User: The target is an ArsR family transcriptional regulator from Bacillales: MNQTHPLRSEDIASYVKVMSDPTRLLILKLVSKKEYCVCQFVEMFEMSQPSISQHLKKLKSLQLIEETRRGQWRFYSLNTASNATDIVHAIIDQIPDQDEHYVDLINKERPVDCG

The starting binder is a nanobody, numbered sequentially along its chain: EVQLVESGGGLVQPGGSLRLSCAASGFTFSDALMSWVRQAPGKGLEWIGEIGLIGFTDYNPSLKSLVTISRDNSKNTLYLQMNSLRAEDTATYYCTADEFADSPYEEDMYYWGQGTTVTVSS

Modelled complex:
């Protein structure tokens, strides 16, 4: 189970700091809708795998996303049990589905084929 | 000057317990993902675990039952509690920091301590 103690101002500041990155915001919006693997993010964001992995590491370290292993693949989804769930939704719900950058990501999405 | 200074190492008997400390200075400790890594003599580096900005931990599965990582941001200090120590836990233990960048256009800074040696022996 995730931590359930009251959030302090410094905890909130940490969540905001990690979510202030445009790439991590869009990752959160994507994973709020379905699961994705690293290779899908690499193709969608046109970023290196190490760069994508660092973004995922930061989100996971605050338990904003969950990692699920399926065979040799790792999939990421939104952690809806997080004590930060309301904060995450308050922020990502401001990004409309018609957002130019979000639409560009969706248009680049390919089925999982991470070799 | 950034410093990560480990302490609390030494000689301990098998089955014993030990708590290591890592005193940090020269960077924003509360913005860093902190980790412990060890290196046994003649071996490679082994990741022990990490603790995030708000205290969530993740551990090497093979060590999870033997170790607990904690942090005290008011003292800029990272801790490693080790229990039921065995001879194979003899190693140099390192504190590391991944200081998250303030801006999405900057890269994180990474720091390493000099290590503290733990010897588990009768």
């Amino acid at each position: 189970m995730n931590q359930t103690h009251p959030l302090r101002s410094e905890d909130i500041a940490s969540y905001v700091k990690v979510m202030s990155d445009p790439t991590r915001l869009l990752i959160l919006k994507l994973v709020s809708k379905k699961e994705y693997c690293v290779c899908q993010f690499v193709e969608m964001f046109e970023m290196s795998q190490p760069s994508i992995s660092q973004h995922l590491k930061k989100l996971k370290s605050l338990q904003l996303i969950e990692e699920t292993r399926r065979g040799q693949w790792r999939f990421y989804s939104l952690n809806t049990a997080s004590n930060a769930t309301d904060i995450v939704h308050a922020i990502i719900d401001q990004i409309p589905d018609q957002d130019e950058h979000y639409v560009d990501l969706i248009n680049k999405e390919r089925p999982v084929d991470c070799g | 000057e950034v410093q990560l200074v480990e302490s609390g190492g030494g000689l301990v008997q098998p089955g014993g317990s030990l708590r290591l400390s890592c005193a940090a200075s020269g960077f924003t400790f509360s913005d860093a993902l902190m980790s412990w890594v060890r290196q046994a003599p003649g071996k490679g580096l082994e990741w022990i675990g990490e603790i995030g900005l708000i205290g969530f931990t993740d551990y090497n599965p093979s060590l999870k039952s033997l170790v607990t990582i904690s942090r005290d941001n008011s003292k800029n200090t990272l801790y490693l509690q080790m229990n039921s120590l065995r001879a194979e836990d003899t190693a140099t233990y390192y504190c590391t920091a991944d200081e998250f960048a303030d801006s999405p256009y900057e890269e994180d800074m990474y720091y390493w301590g000099q290590g503290t040696t733990v010897t588990v022996s009768s």

Where does it sit?

Expert: On a mostly helical site, where target K17, K57 and K58 pair with binder aspartates and target Y15, V18 and L62 meet hydrophobic side chains. All structures and outcomes here are computed, not measured, with each effect drawn from comparing predicted interfaces. The parent is always the best design so far.

User: In CDR2, F56 rests against target Q3, L62 and Q63. What does F56G do?

Expert: It ranks worse. Glycine only grazes Q63, so the ring probably supplies useful packing.

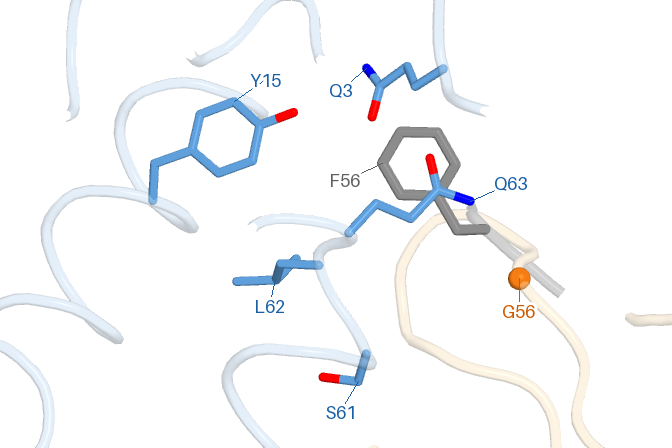
F56G near target Q3, L62 and Q63, with the old side chain gray, the new orange and target residues blue. These views use one predicted model apiece and draw its polar contacts as dashes; the text counts only contacts that most of the models share.

User: In CDR3, D102 forms a salt bridge with target K17, while M109 has no lasting contact. What about D102L+M109E?

Expert: Predicted affinity falls sharply, and the binder cannot be placed reliably. Losing the bridge may matter, but either mutation could be responsible.

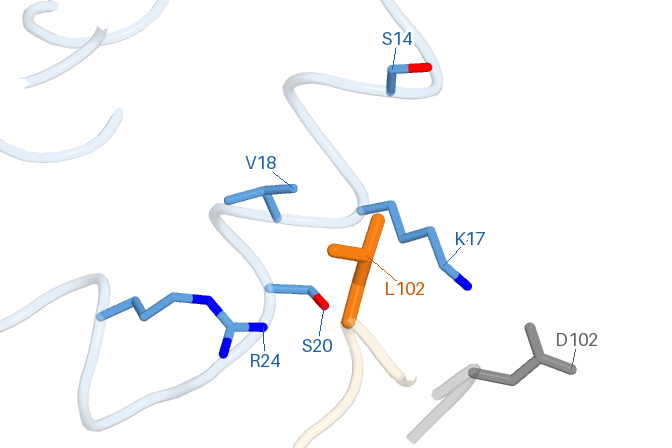
D102L, overlaid on the parent's pose, near target K17 and V18.

User: F100 lies against target V18 and K58. And F100Y?

Expert: It scores far below the parent, with no dependable pose. The added hydroxyl may be hard to accommodate beside nonpolar V18.

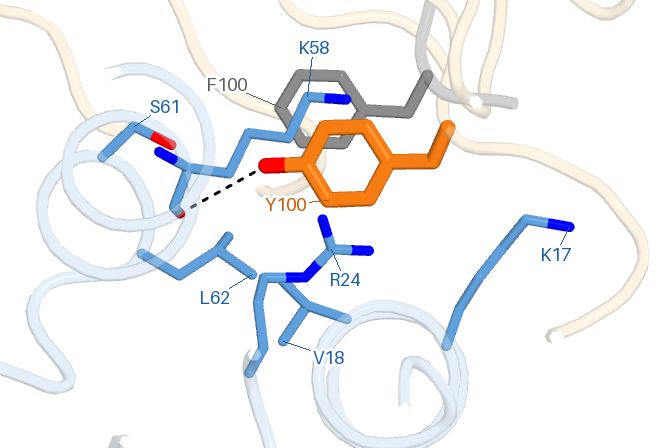
F100Y near target V18, K58 and L62.

User: F100L+D102Y changes that same ring and the partner of target K17. How does it fare?

Expert: Much worse, and its placement is uncertain. A poorly fitting leucine, a bulky tyrosine or the missing charge could each contribute.

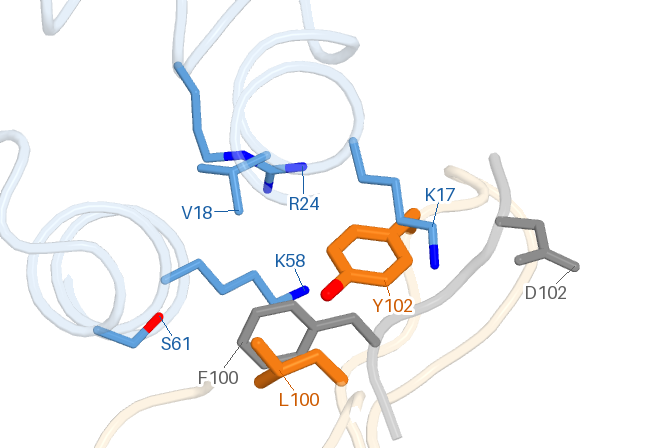
F100L+D102Y near target K17, V18 and K58.

User: G55 brushes target Q3, and P104 touches target P22. What about G55T+P104H?

Expert: The pair is predicted to be very harmful, leaving no trustworthy contacts to explain why. Glycine and proline both shape backbones, so either loop might be distorted.

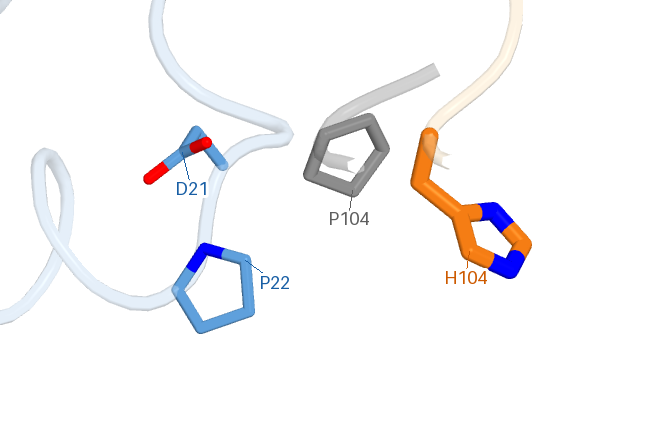
P104H, overlaid on the parent's pose, near target D21 and P22.

User: D98 and D102 pair with target K57 and K17, respectively. What does D98S+D102G do?

Expert: It ranks far worse, and no clear pose emerges. Removing two negative charges plausibly weakens attraction to this lysine-rich surface.

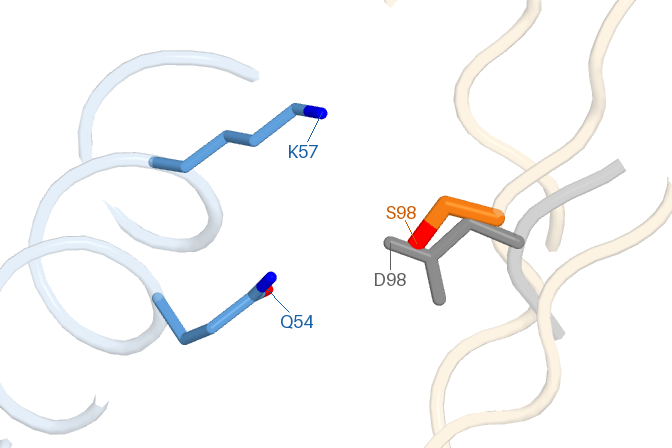
D98S near target Q54 and K57.

User: A101 skims target K17 and K58, next to the D102 bridge. And A101G+D102L?

Expert: Predicted affinity drops steeply. In a shifted pose, L102 meets target K17 and V18, while G101 and L102 make backbone hydrogen bonds to target K58 and R24, respectively. These apparently cannot offset the lost bridge, lost packing elsewhere or glycine's flexibility.

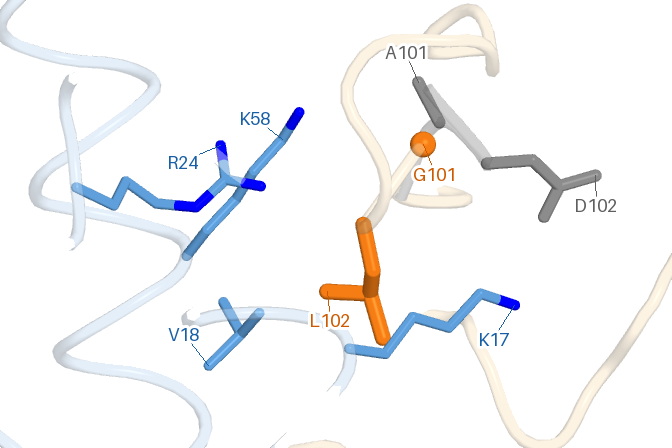
A101G+D102L near target K17, V18, R24 and K58, with the parent overlaid on the new pose.

User: L53 touches target S14, and F100 touches target V18 and K58. What about L53I+F100I?

Expert: This design ranks better and becomes the parent. Both isoleucines keep those contacts and reach target L62, and I100 adds a backbone hydrogen bond to target R24. The pose shifts, with binder E50 replacing D98 as the partner of target K57. A compact, branched side chain may let CDR3 settle differently, though this design cannot separate the two mutations.

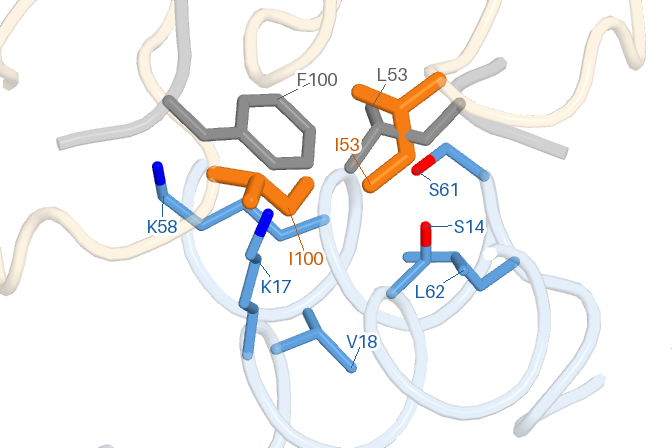
L53I+F100I near target S14, V18, K58 and L62.

User: S103 now hydrogen bonds to target D21, and P104 nestles against target S51, Q54 and H55, with a backbone bond to H55. What does S103D+P104T do?

Expert: It scores far below the new parent and has no reliable pose. Aspartate may repel D21, and threonine may loosen a turn that proline holds.

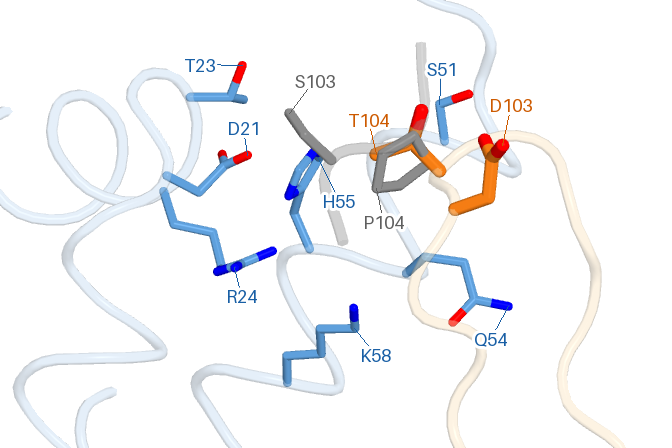
S103D+P104T near target D21, S51, Q54 and H55.

User: D98 now has a hydrogen bond to target Q54 and a salt bridge to target K58. And D98Y?

Expert: It is predicted to be very harmful, with the binder's position unresolved. A large neutral ring cannot keep the bridge and may crowd the site.

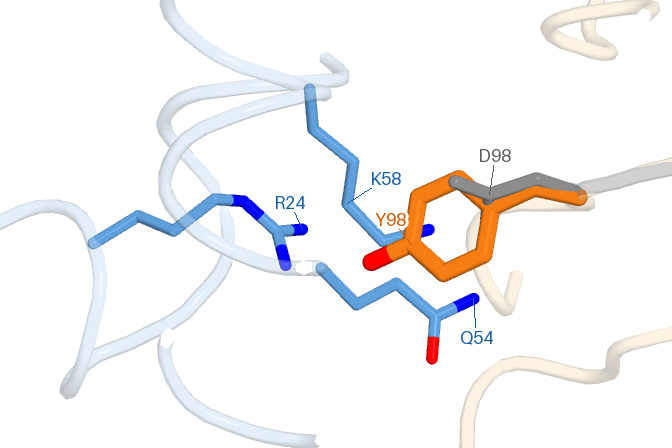
D98Y, overlaid on the parent's pose, near target Q54 and K58.

User: L33N+D98E alters that aspartate and a CDR1 leucine lying against target K57 and S61. What happens?

Expert: It ranks much worse, without a convincing pose. The charge survives, so glutamate's extra length or the loss of leucine's packing may be the cause.

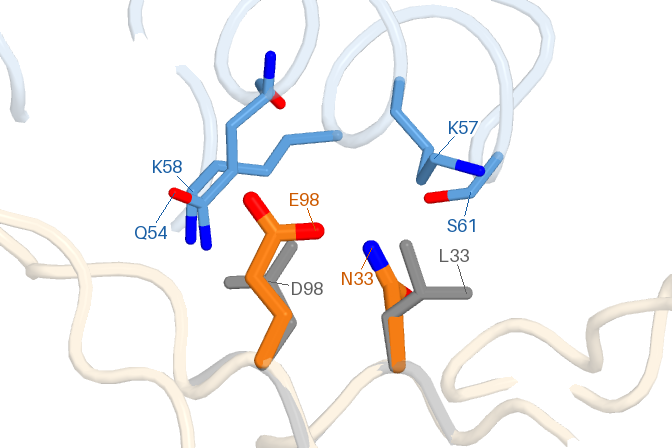
L33N+D98E, overlaid on the parent's pose, near target Q54, K57, K58 and S61.

User: What about S103T, at the serine bonded to target D21?

Expert: Predicted affinity falls a long way. That bond persists and D102 gains a backbone bond to target K58, but P104 loses its bond to target H55, and D98 and Y105 lose packing against target K58 and M47. The extra methyl probably nudges a closely fitted loop.

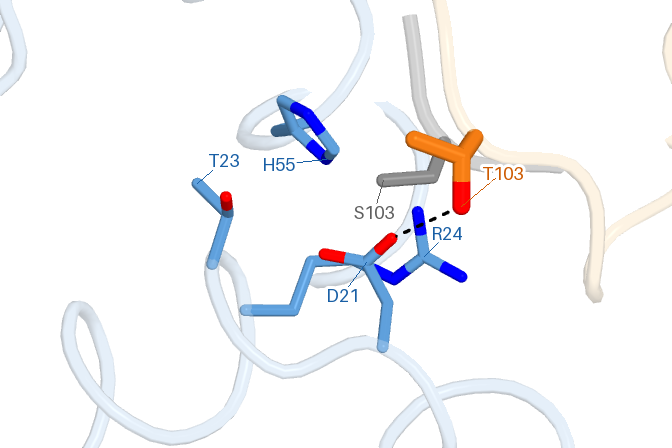
S103T near target D21, T23, R24 and H55.

User: I100 contacts target V18, K58, L62 and R24. What does reverting it with I100F do?

Expert: The design scores far below the parent. The pose moves, F100 retains only K58, and E50 loses its bridge to target K57. This points to isoleucine at 100 as the source of the earlier gain.

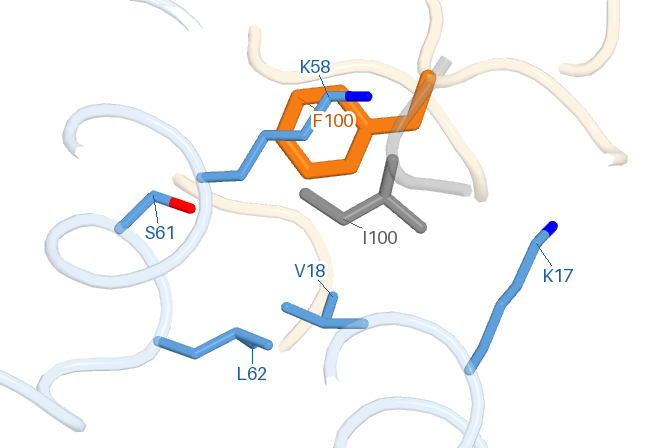
I100F near target V18, K58 and L62.

User: I53 touches target S14 and L62. What does reverting it with I53L do?

Expert: Predicted affinity rises, and this becomes the parent. L53 gives up L62, but I54 regains target D11 and Y105 forms a backbone-to-backbone hydrogen bond with target S48. Leucine's shape may let both loops sit more comfortably.

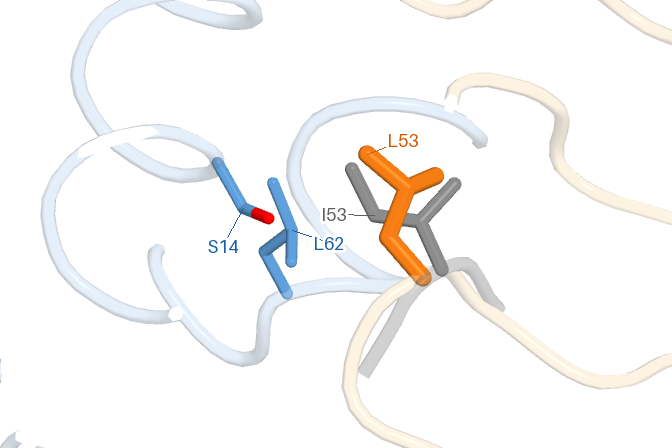
I53L near target S14 and L62.

User: E50 lies along target K57 and forms a salt bridge with it. And E50W?

Expert: It is predicted to be harmless but no better, so the parent stays. Tryptophan covers target K57 and S61, and binder S35 gains a hydrogen bond to K57, perhaps making up for the bridge.

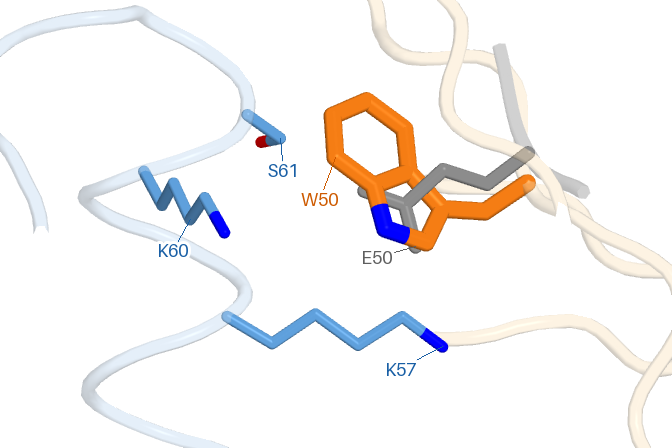
E50W near target K57, K60 and S61.

User: D102 now makes a backbone hydrogen bond to target R24. What about D102L alone?

Expert: It ranks about level, and the parent is kept. The bond remains, and I100 adds a backbone bond to target K58. Earlier designs containing D102L carry a second mutation and break a bridge to target K17. This parent lacks that bridge, so the side chain probably matters less.

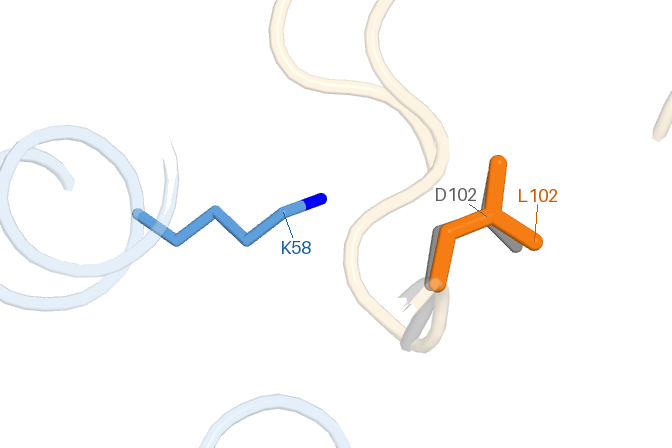
D102L near target K58.

User: Which design is best overall?

Expert: The one carrying only F100I, which ranks far better than the start and has a confidently predicted interface: EVQLVESGGGLVQPGGSLRLSCAASGFTFSDALMSWVRQAPGKGLEWIGEIGLIGFTDYNPSLKSLVTISRDNSKNTLYLQMNSLRAEDTATYYCTADEIADSPYEEDMYYWGQGTTVTVSS

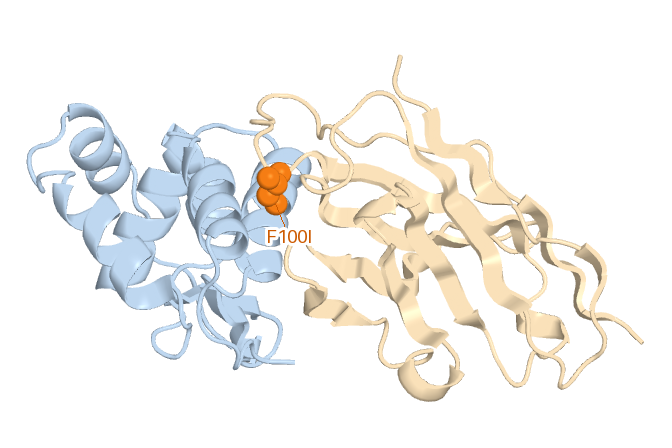
The whole final complex, with the target pale blue, the binder pale orange and F100I as orange spheres.

User: What does this target want from a binder?

Expert: The predictions favor a closely fitted CDR3 that makes backbone hydrogen bonds to target R24, S48, S51, Q54, H55 and K58. At binder position 100 they prefer isoleucine against target V18 and K58. They also favor aspartate at 98 beside target Q54 and K58, a small serine at 103 facing target D21, and hydrophobic CDR2 packing from L53 and F56, alongside the untested I54. Binder L33 and P104 look worth keeping, though they change only in paired mutations.

In the final pose, position 50 accepts glutamate or tryptophan, and 102 accepts aspartate or leucine. The predictions argue against aromatic rings at 100, tyrosine at 98, extra bulk at 103 and glycine at 56.